Client: What surface of the target does this nanobody cover?

Consultant: Mainly a helix near the N-terminus of the target, a DUF4258 domain-containing protein, along with the loop after it and part of another helix. Every structure and binding effect here is a computational judgment from a predicted interface, not a measurement.

Client: The target sequence is: MDIEAIRKAIILNCYEISQHAEREWHNDYLMLADLENAVLTGEIIEMYPDDPRGASCLISGKTTDRSPVHIVIGFLPKGWIRFITVYVPDPNKWEPDWKTRIKR

The starting nanobody is: EVKLVESGGGLVQPGGSLRLSCAASGSTSSLFVVGWYRQTPGKQRDLVADIFSSGRAIYGDSVKGRFTISRDNTKNTVYLQMNSLKPEDTAVYYCYGAAYNKVVYWGQGTQVTVSS

Modelled complex:
């Protein structure tokens, strides 16, 4: 699944939200619209084809007010997706582009 | 606003072919994807094919290799060429288009019946 298929799923409301992801965005004071905007305007920065819960990817995007957010998206049958994990990226772990890990 | 009108449905024998058309009018440049879903009574709509503004196409598993989606931008029309039709392809076929602002447009549907 690529970014165009993921964005289609967002637009058609063909997605599930894990309990973990829901708690994370509330803890970070995010709204669903922020997560949708991050997917619609962001890009895939990592792929996880071997995730034991099914293939997934990491998207780096921005909230509606342009704050950085990272979202792990799982791939489901029939073009559905799942929000697995949502977090505000740590500036001590990510380069200023929010797409490149800082090496240590 | 976008309006979508399907045509080309009908009755065809197994092994036959049909071409569906989806004519779009209005602010069609706002669409990032146009495609087809199909529905049989008592079942949910299934993806048949998508064509994205990039030109990339995606197909449902049951139609891959038999159906081809294409676009003629001069006519604002998306086509679905359906070959090697089977009785299980019998359904109402719906054209749809989606814009980035989450607005989704649906056509009225066209019946395709594959029967001997």

Where do they meet?

Consultant: Numbering each chain sequentially, without an antibody scheme, target Lys8 forms a salt bridge with binder Asp50 and hydrogen bonds with binder Tyr37 and Tyr96. Binder Phe32 rests against target Lys8 and Ile11. CDR2 meets target Asp2 and Glu4, while CDR3 reaches target Ile11, Leu12, Asn13 and Glu36. Substitutions are always in the binder, and each mutant is compared with the baseline, the best design so far.

Client: Does binding survive p.Phe52Tyr/p.Lys102Trp intact?

Consultant: Yes, essentially intact, by prediction. In CDR2, Tyr52 lies against target Glu4 as phenylalanine does. In CDR3, Trp102 gives up lysine's hydrogen bond to target Asn13 and salt bridge to Glu36, but keeps Ile11 and adds Leu40. Hydrophobic packing may offset the polar losses, though contacts also shift elsewhere. The baseline stays.

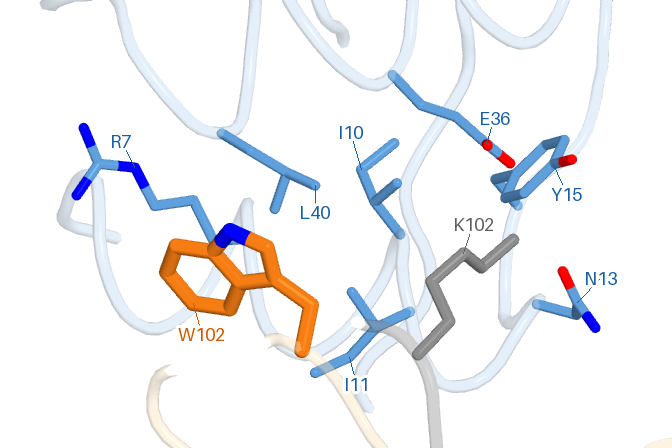
Position 102 with p.Lys102Trp near target Ile11, Asn13, Glu36 and Leu40, showing the old side chain in gray, the new in orange and the target in blue. Only one of the repeated predictions is pictured each time, with dashes for its possible hydrogen bonds; the text goes by what most predictions agree on, which may be fewer bonds.

Client: Please excuse the basic question, but what does p.Phe32Tyr/p.Tyr96His do to affinity?

Consultant: It reduces predicted affinity, so neither is kept. In CDR1, Tyr32 retains the packing on target Lys8 and Ile11, extends it to Glu4 and Arg7, and hydrogen bonds to Glu4. In CDR3, the shorter His96 loses the hydrogen bond to target Lys8 and scarcely reaches it. That makes histidine the likelier cause, though the pair isn't separated.

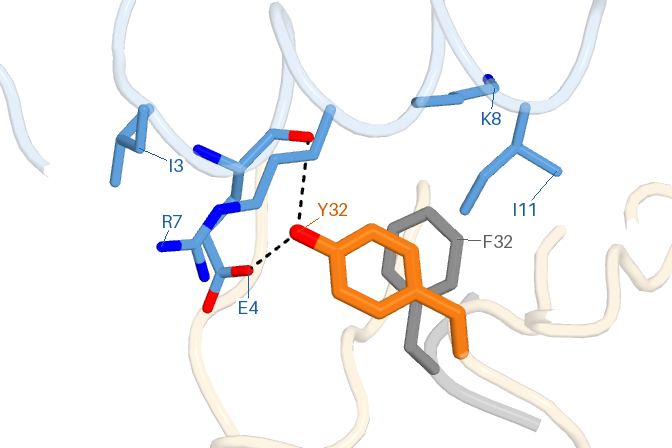
The p.Phe32Tyr substitution beside target Glu4, Arg7, Lys8 and Ile11.

Client: Does p.Ser54Thr/p.Tyr100Phe reduce binding?

Consultant: No, modelled binding holds, and the baseline is unchanged. Thr54 in CDR2 still has a hydroxyl to bond with target Glu4, and adds some packing there. Position 100 in CDR3 only grazes target Arg7, Ile11 and Leu40 with either ring.

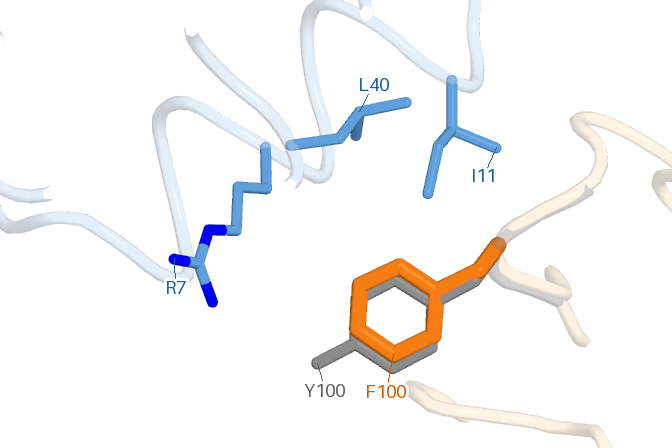
The p.Tyr100Phe substitution with target Arg7, Ile11 and Leu40.

Client: Might you tell me whether p.Asp50Glu/p.Lys102His makes this a weaker binder?

Consultant: Yes, a far weaker one in the prediction, and we drop it. No reliable bound arrangement emerges, so the new contacts are unknown. Glutamate keeps the charge of Asp50 in CDR2, but its extra length may misalign the salt bridge to target Lys8. Histidine may also forfeit position 102's polar contacts, although the tryptophan mutant manages without them.

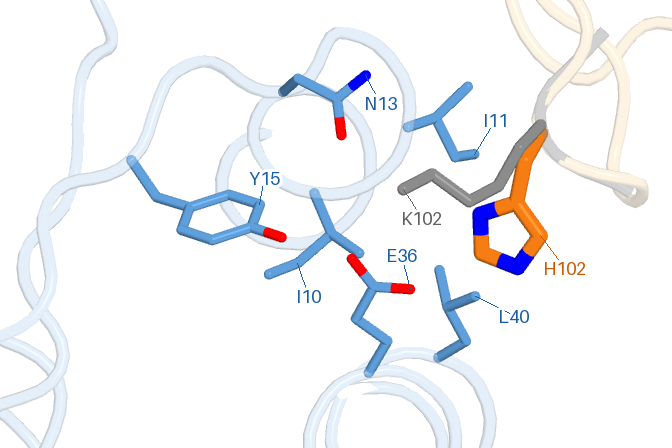
The p.Lys102His substitution, laid onto the baseline pose, near target Ile11, Asn13 and Glu36.

Client: Does p.Tyr96Asn/p.Tyr100Phe weaken the interaction?

Consultant: Yes, it weakens the predicted interaction and is set aside. Its placement on the target is uncertain. Phe100 is tolerated alongside Thr54, so suspicion falls on Asn96, which removes a large ring bonded to target Lys8. That bond also disappears harmlessly in the Trp102 mutant, so the ring's bulk may matter more.

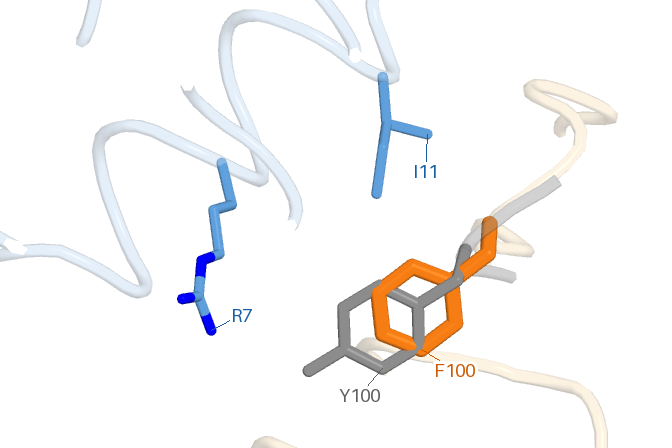
The p.Tyr100Phe substitution with target Arg7 and Ile11.

Client: Does p.Phe52Tyr/p.Ala98Gly cost us anything in binding?

Consultant: No expected cost, but no gain to carry forward. Tyr52 again sits against target Glu4, and position 98 in CDR3 only brushes Ile11 before and after. Binder Lys102 and Val104 gain packing, while the binder loses its links from Asp46 to target Lys78 and Tyr96 to target Lys8.

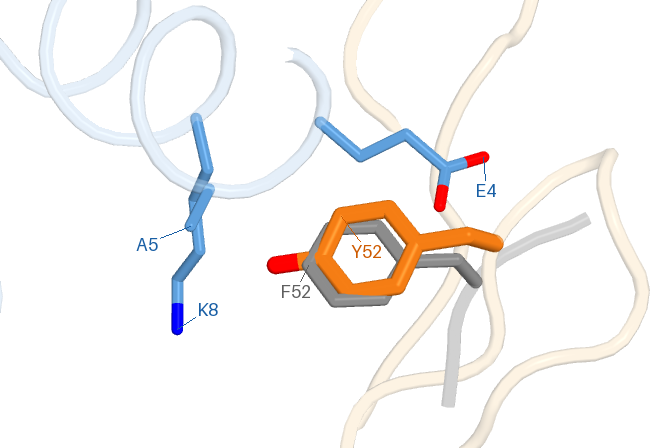
The p.Phe52Tyr substitution beside target Glu4, Ala5 and Lys8.

Client: Does binding survive p.Asp50Trp/p.Arg56Tyr intact?

Consultant: No, predicted binding weakens sharply, and the baseline stands. The mutant has no dependable pose. Both substitutions remove a CDR2 salt bridge, from Asp50 to target Lys8 and from Arg56 to target Asp2. A bulky tryptophan could also crowd Lys8.

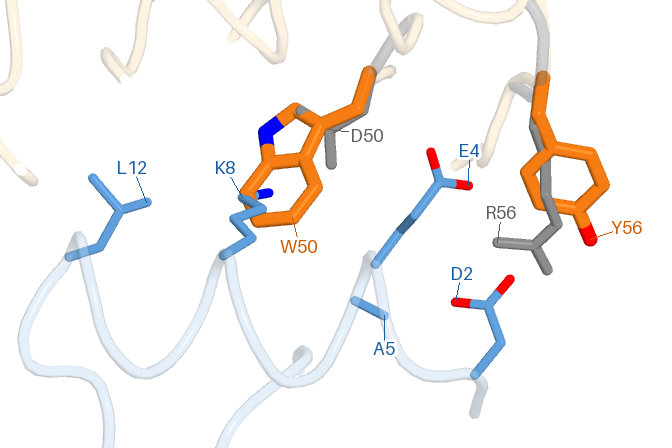
The p.Asp50Trp/p.Arg56Tyr pair, overlaid on the baseline pose, near target Asp2, Glu4 and Lys8.

Client: What does p.Phe32Tyr/p.Asp50Tyr do to affinity?

Consultant: It greatly reduces computed affinity, so we discard it. The model cannot place it with confidence. Tyr32 fits against the target in the His96 mutant, which points to Tyr50: an uncharged ring cannot replace the acid that pairs with target Lys8.

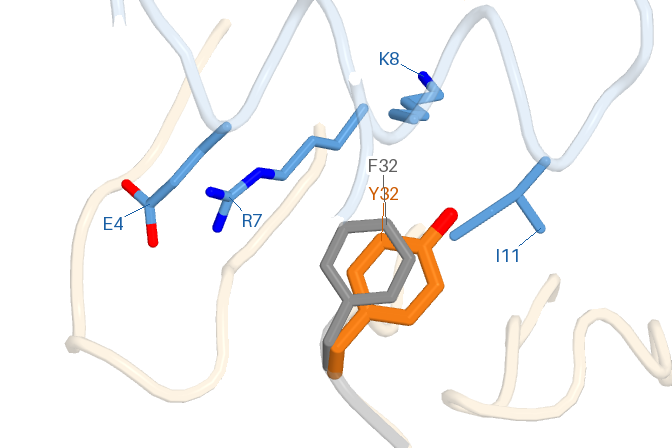
The p.Phe32Tyr substitution, superimposed on the baseline pose, with target Glu4, Arg7, Lys8 and Ile11.

Client: Does p.Asp50Leu/p.Ser54Asn reduce binding?

Consultant: Yes, predicted binding falls steeply, and neither is retained. Again the docking is unresolved. Leucine is near aspartate in size but offers target Lys8 no countercharge, and Asn54 may disturb serine's bond to target Glu4. Each Asp50 replacement comes with a second substitution, yet their shared outcome strongly suggests that this aspartate anchors the interface.

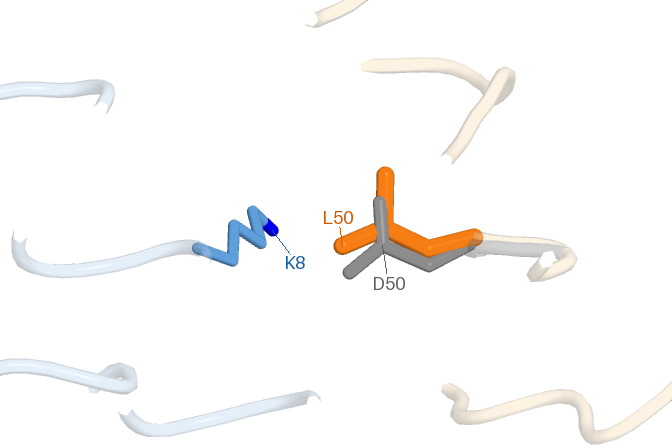
The p.Asp50Leu substitution, placed on the baseline pose, beside target Lys8.

Client: Is p.Phe32Trp/p.Lys102Pro a weaker binder?

Consultant: Not weaker, just about equivalent in the model, so we keep the baseline. Trp32 covers target Lys8 and Ile11 as phenylalanine does, and adds Arg7. Pro102 keeps only the packing on target Ile11. Hydrogen bonds from binder Ser54 and Tyr96 go too, but added packing, including from the framework, may compensate.

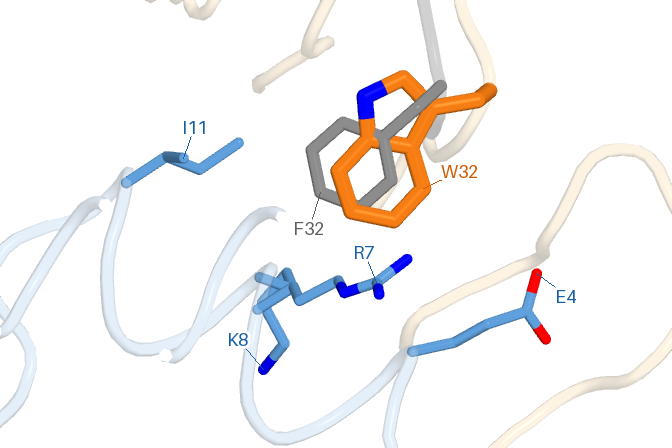
The p.Phe32Trp substitution with target Glu4, Arg7, Lys8 and Ile11.

Client: Does p.Arg56His/p.Ala99Gly weaken the interaction?

Consultant: No, the predicted interaction tightens, and this becomes the baseline. His56 trades arginine's salt bridge to target Asp2 for hydrogen bonds to both Asp2 and Glu4. Gly99 in CDR3, like alanine, hardly meets target Ile11, but binder Tyr100 now packs against target Leu40. Glycine's flexibility might let the loop settle, although either substitution could be responsible.

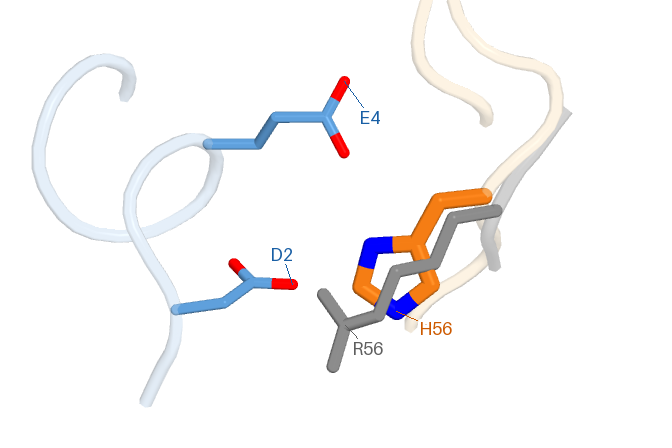
The p.Arg56His substitution beside target Asp2 and Glu4.

Client: Does p.His56Ser/p.Tyr100Phe cost us anything?

Consultant: No, it gains modelled binding, and both carry forward. Ser56 lets go of target Asp2 but still bonds to Glu4, suggesting that Asp2 is dispensable. Phe100 adds target Ile11 to its contact with Leu40, while binder Phe32 stops packing on target Lys8. A nonpolar ring plausibly suits that hydrophobic patch, but the same substitution brings no gain in earlier mutants, so it cannot take sole credit.

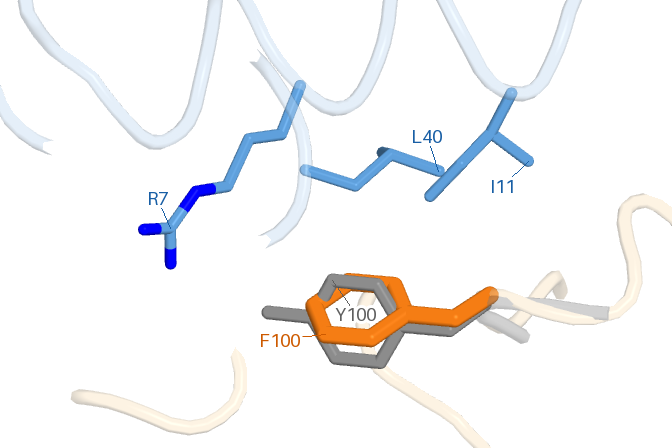
The p.Tyr100Phe substitution near target Arg7, Ile11 and Leu40.

Client: Does binding survive p.Gly99Ala/p.Phe100Leu intact?

Consultant: Yes, it is predicted to stay about the same, and the baseline remains. Position 99 is marginal to target Ile11 either way. Leu100 only skims target Ile11 and Leu40, so phenylalanine's closer packing appears not to be essential.

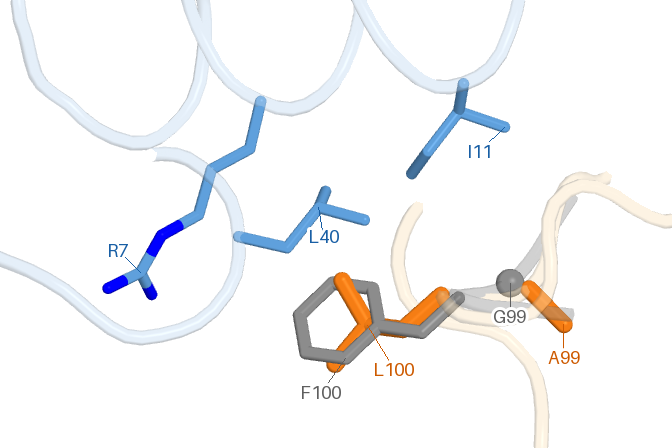
The p.Gly99Ala/p.Phe100Leu pair with target Arg7, Ile11 and Leu40.

Client: What does p.Phe100Tyr/p.Lys102Thr do to affinity?

Consultant: It lowers expected affinity and is not adopted. Tyr100 leaves target Ile11 and Leu40 to pack and hydrogen bond with Arg7. Thr102 loses lysine's links to target Asn13 and Glu36 and has little contact with Ile11. Loosening both holds on Ile11 together may explain it, since the tolerated Trp102 and Pro102 still pack there.

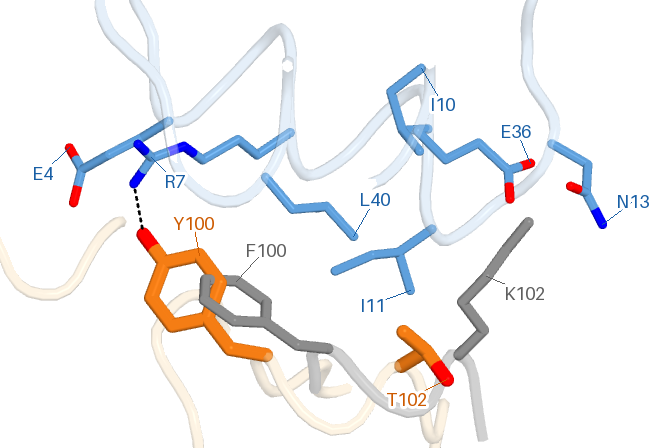
The p.Phe100Tyr/p.Lys102Thr pair among target Arg7, Ile11, Asn13, Glu36 and Leu40.

Client: Does p.Phe32Tyr/p.Val34Met reduce binding?

Consultant: No, it increases predicted binding, giving a new baseline. Tyr32 packs against target Glu4, Arg7 and Ile11 just as phenylalanine does. Position 34 in CDR1 has no consistent target contact with either side chain, and binder Tyr96 loses its bond to target Lys8. The contacts don't explain this gain.

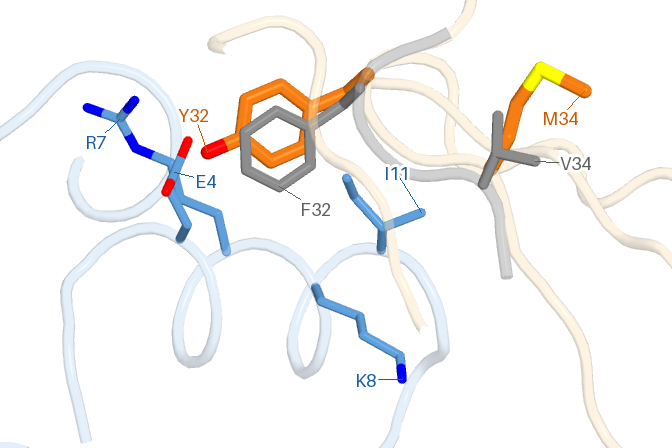
The p.Phe32Tyr/p.Val34Met pair with target Glu4, Arg7, Lys8 and Ile11.

Client: Would p.Tyr32Asn/p.Ser56Thr make this a weaker binder?

Consultant: Yes, much weaker by prediction, so we leave it behind. Thr56 preserves the hydrogen bond to target Glu4, but Asn32 makes no lasting contact where tyrosine spans target Glu4, Arg7 and Ile11. Losing that broad aromatic surface is the probable cause.

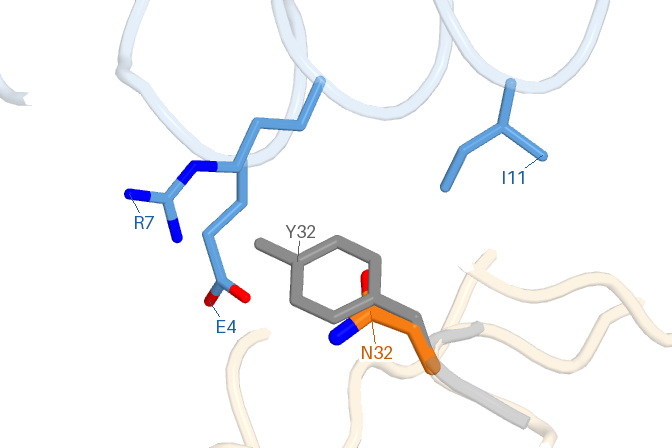
The p.Tyr32Asn substitution near target Glu4, Arg7 and Ile11.

Client: Does p.Ile58Ala/p.Phe100Leu weaken the interaction?

Consultant: No, the computed interaction is essentially unaffected, and the baseline stays. Ala58 in CDR2 loses isoleucine's contact with target Ala5, and Leu100 again sits loosely by target Ile11 and Leu40. Binder Lys102 gains a hydrogen bond to the backbone of target Ile10, perhaps offsetting those losses.

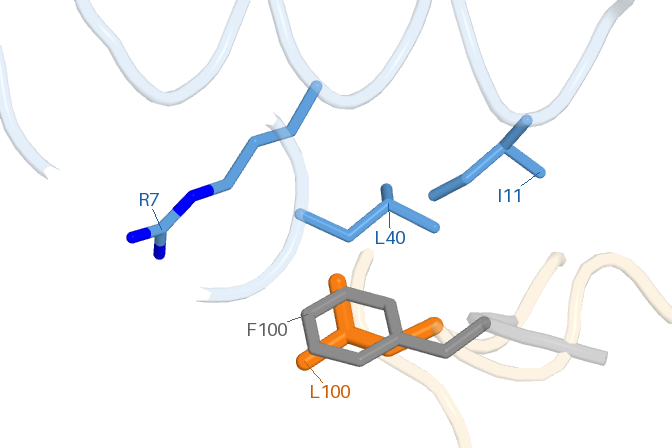
The p.Phe100Leu substitution beside target Arg7, Ile11 and Leu40.

Client: Which design is best overall?

Consultant: The one carrying p.Phe32Tyr/p.Val34Met/p.Arg56Ser/p.Ala99Gly/p.Tyr100Phe relative to the start. It is predicted to bind far better than the original, with moderate confidence in its interface.

Its sequence is: EVKLVESGGGLVQPGGSLRLSCAASGSTSSLYVMGWYRQTPGKQRDLVADIFSSGSAIYGDSVKGRFTISRDNTKNTVYLQMNSLKPEDTAVYYCYGAGFNKVVYWGQGTQVTVSS

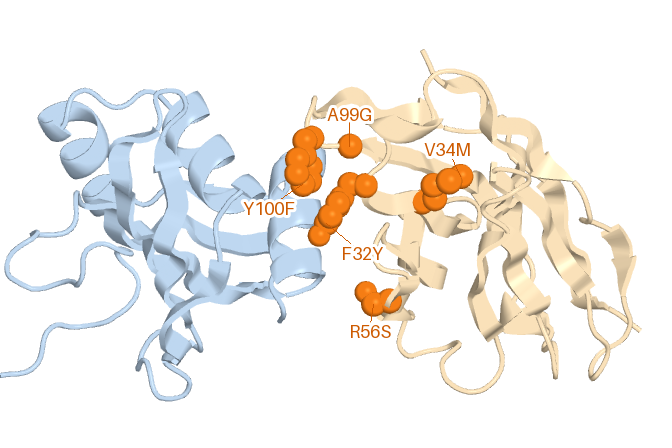
The final complex, with the target in pale blue, the binder in pale orange and side chains that differ from the start as orange spheres.

Client: So what does this target want from a binder?

Consultant: The predictions favor Asp50 paired with target Lys8, which binder Tyr37 also hydrogen bonds, and an aromatic ring at binder position 32 across the helix by target Arg7 and Ile11. Around target Glu4, they favor a ring at 52 and small hydroxyl side chains at 54 and 56. Near target Ile11 and Leu40, phenylalanine or leucine serves at 100, while 102 seems to need contact with Ile11, with lysine also reaching Asn13 and Glu36. Binder Val104 covers target Leu12.

They argue against replacing Asp50, even with glutamate, putting a small polar residue at 32, shrinking Tyr96, or loosening 100 and 102 together. Since every mutant pairs its substitutions, these preferences for individual positions remain inferences.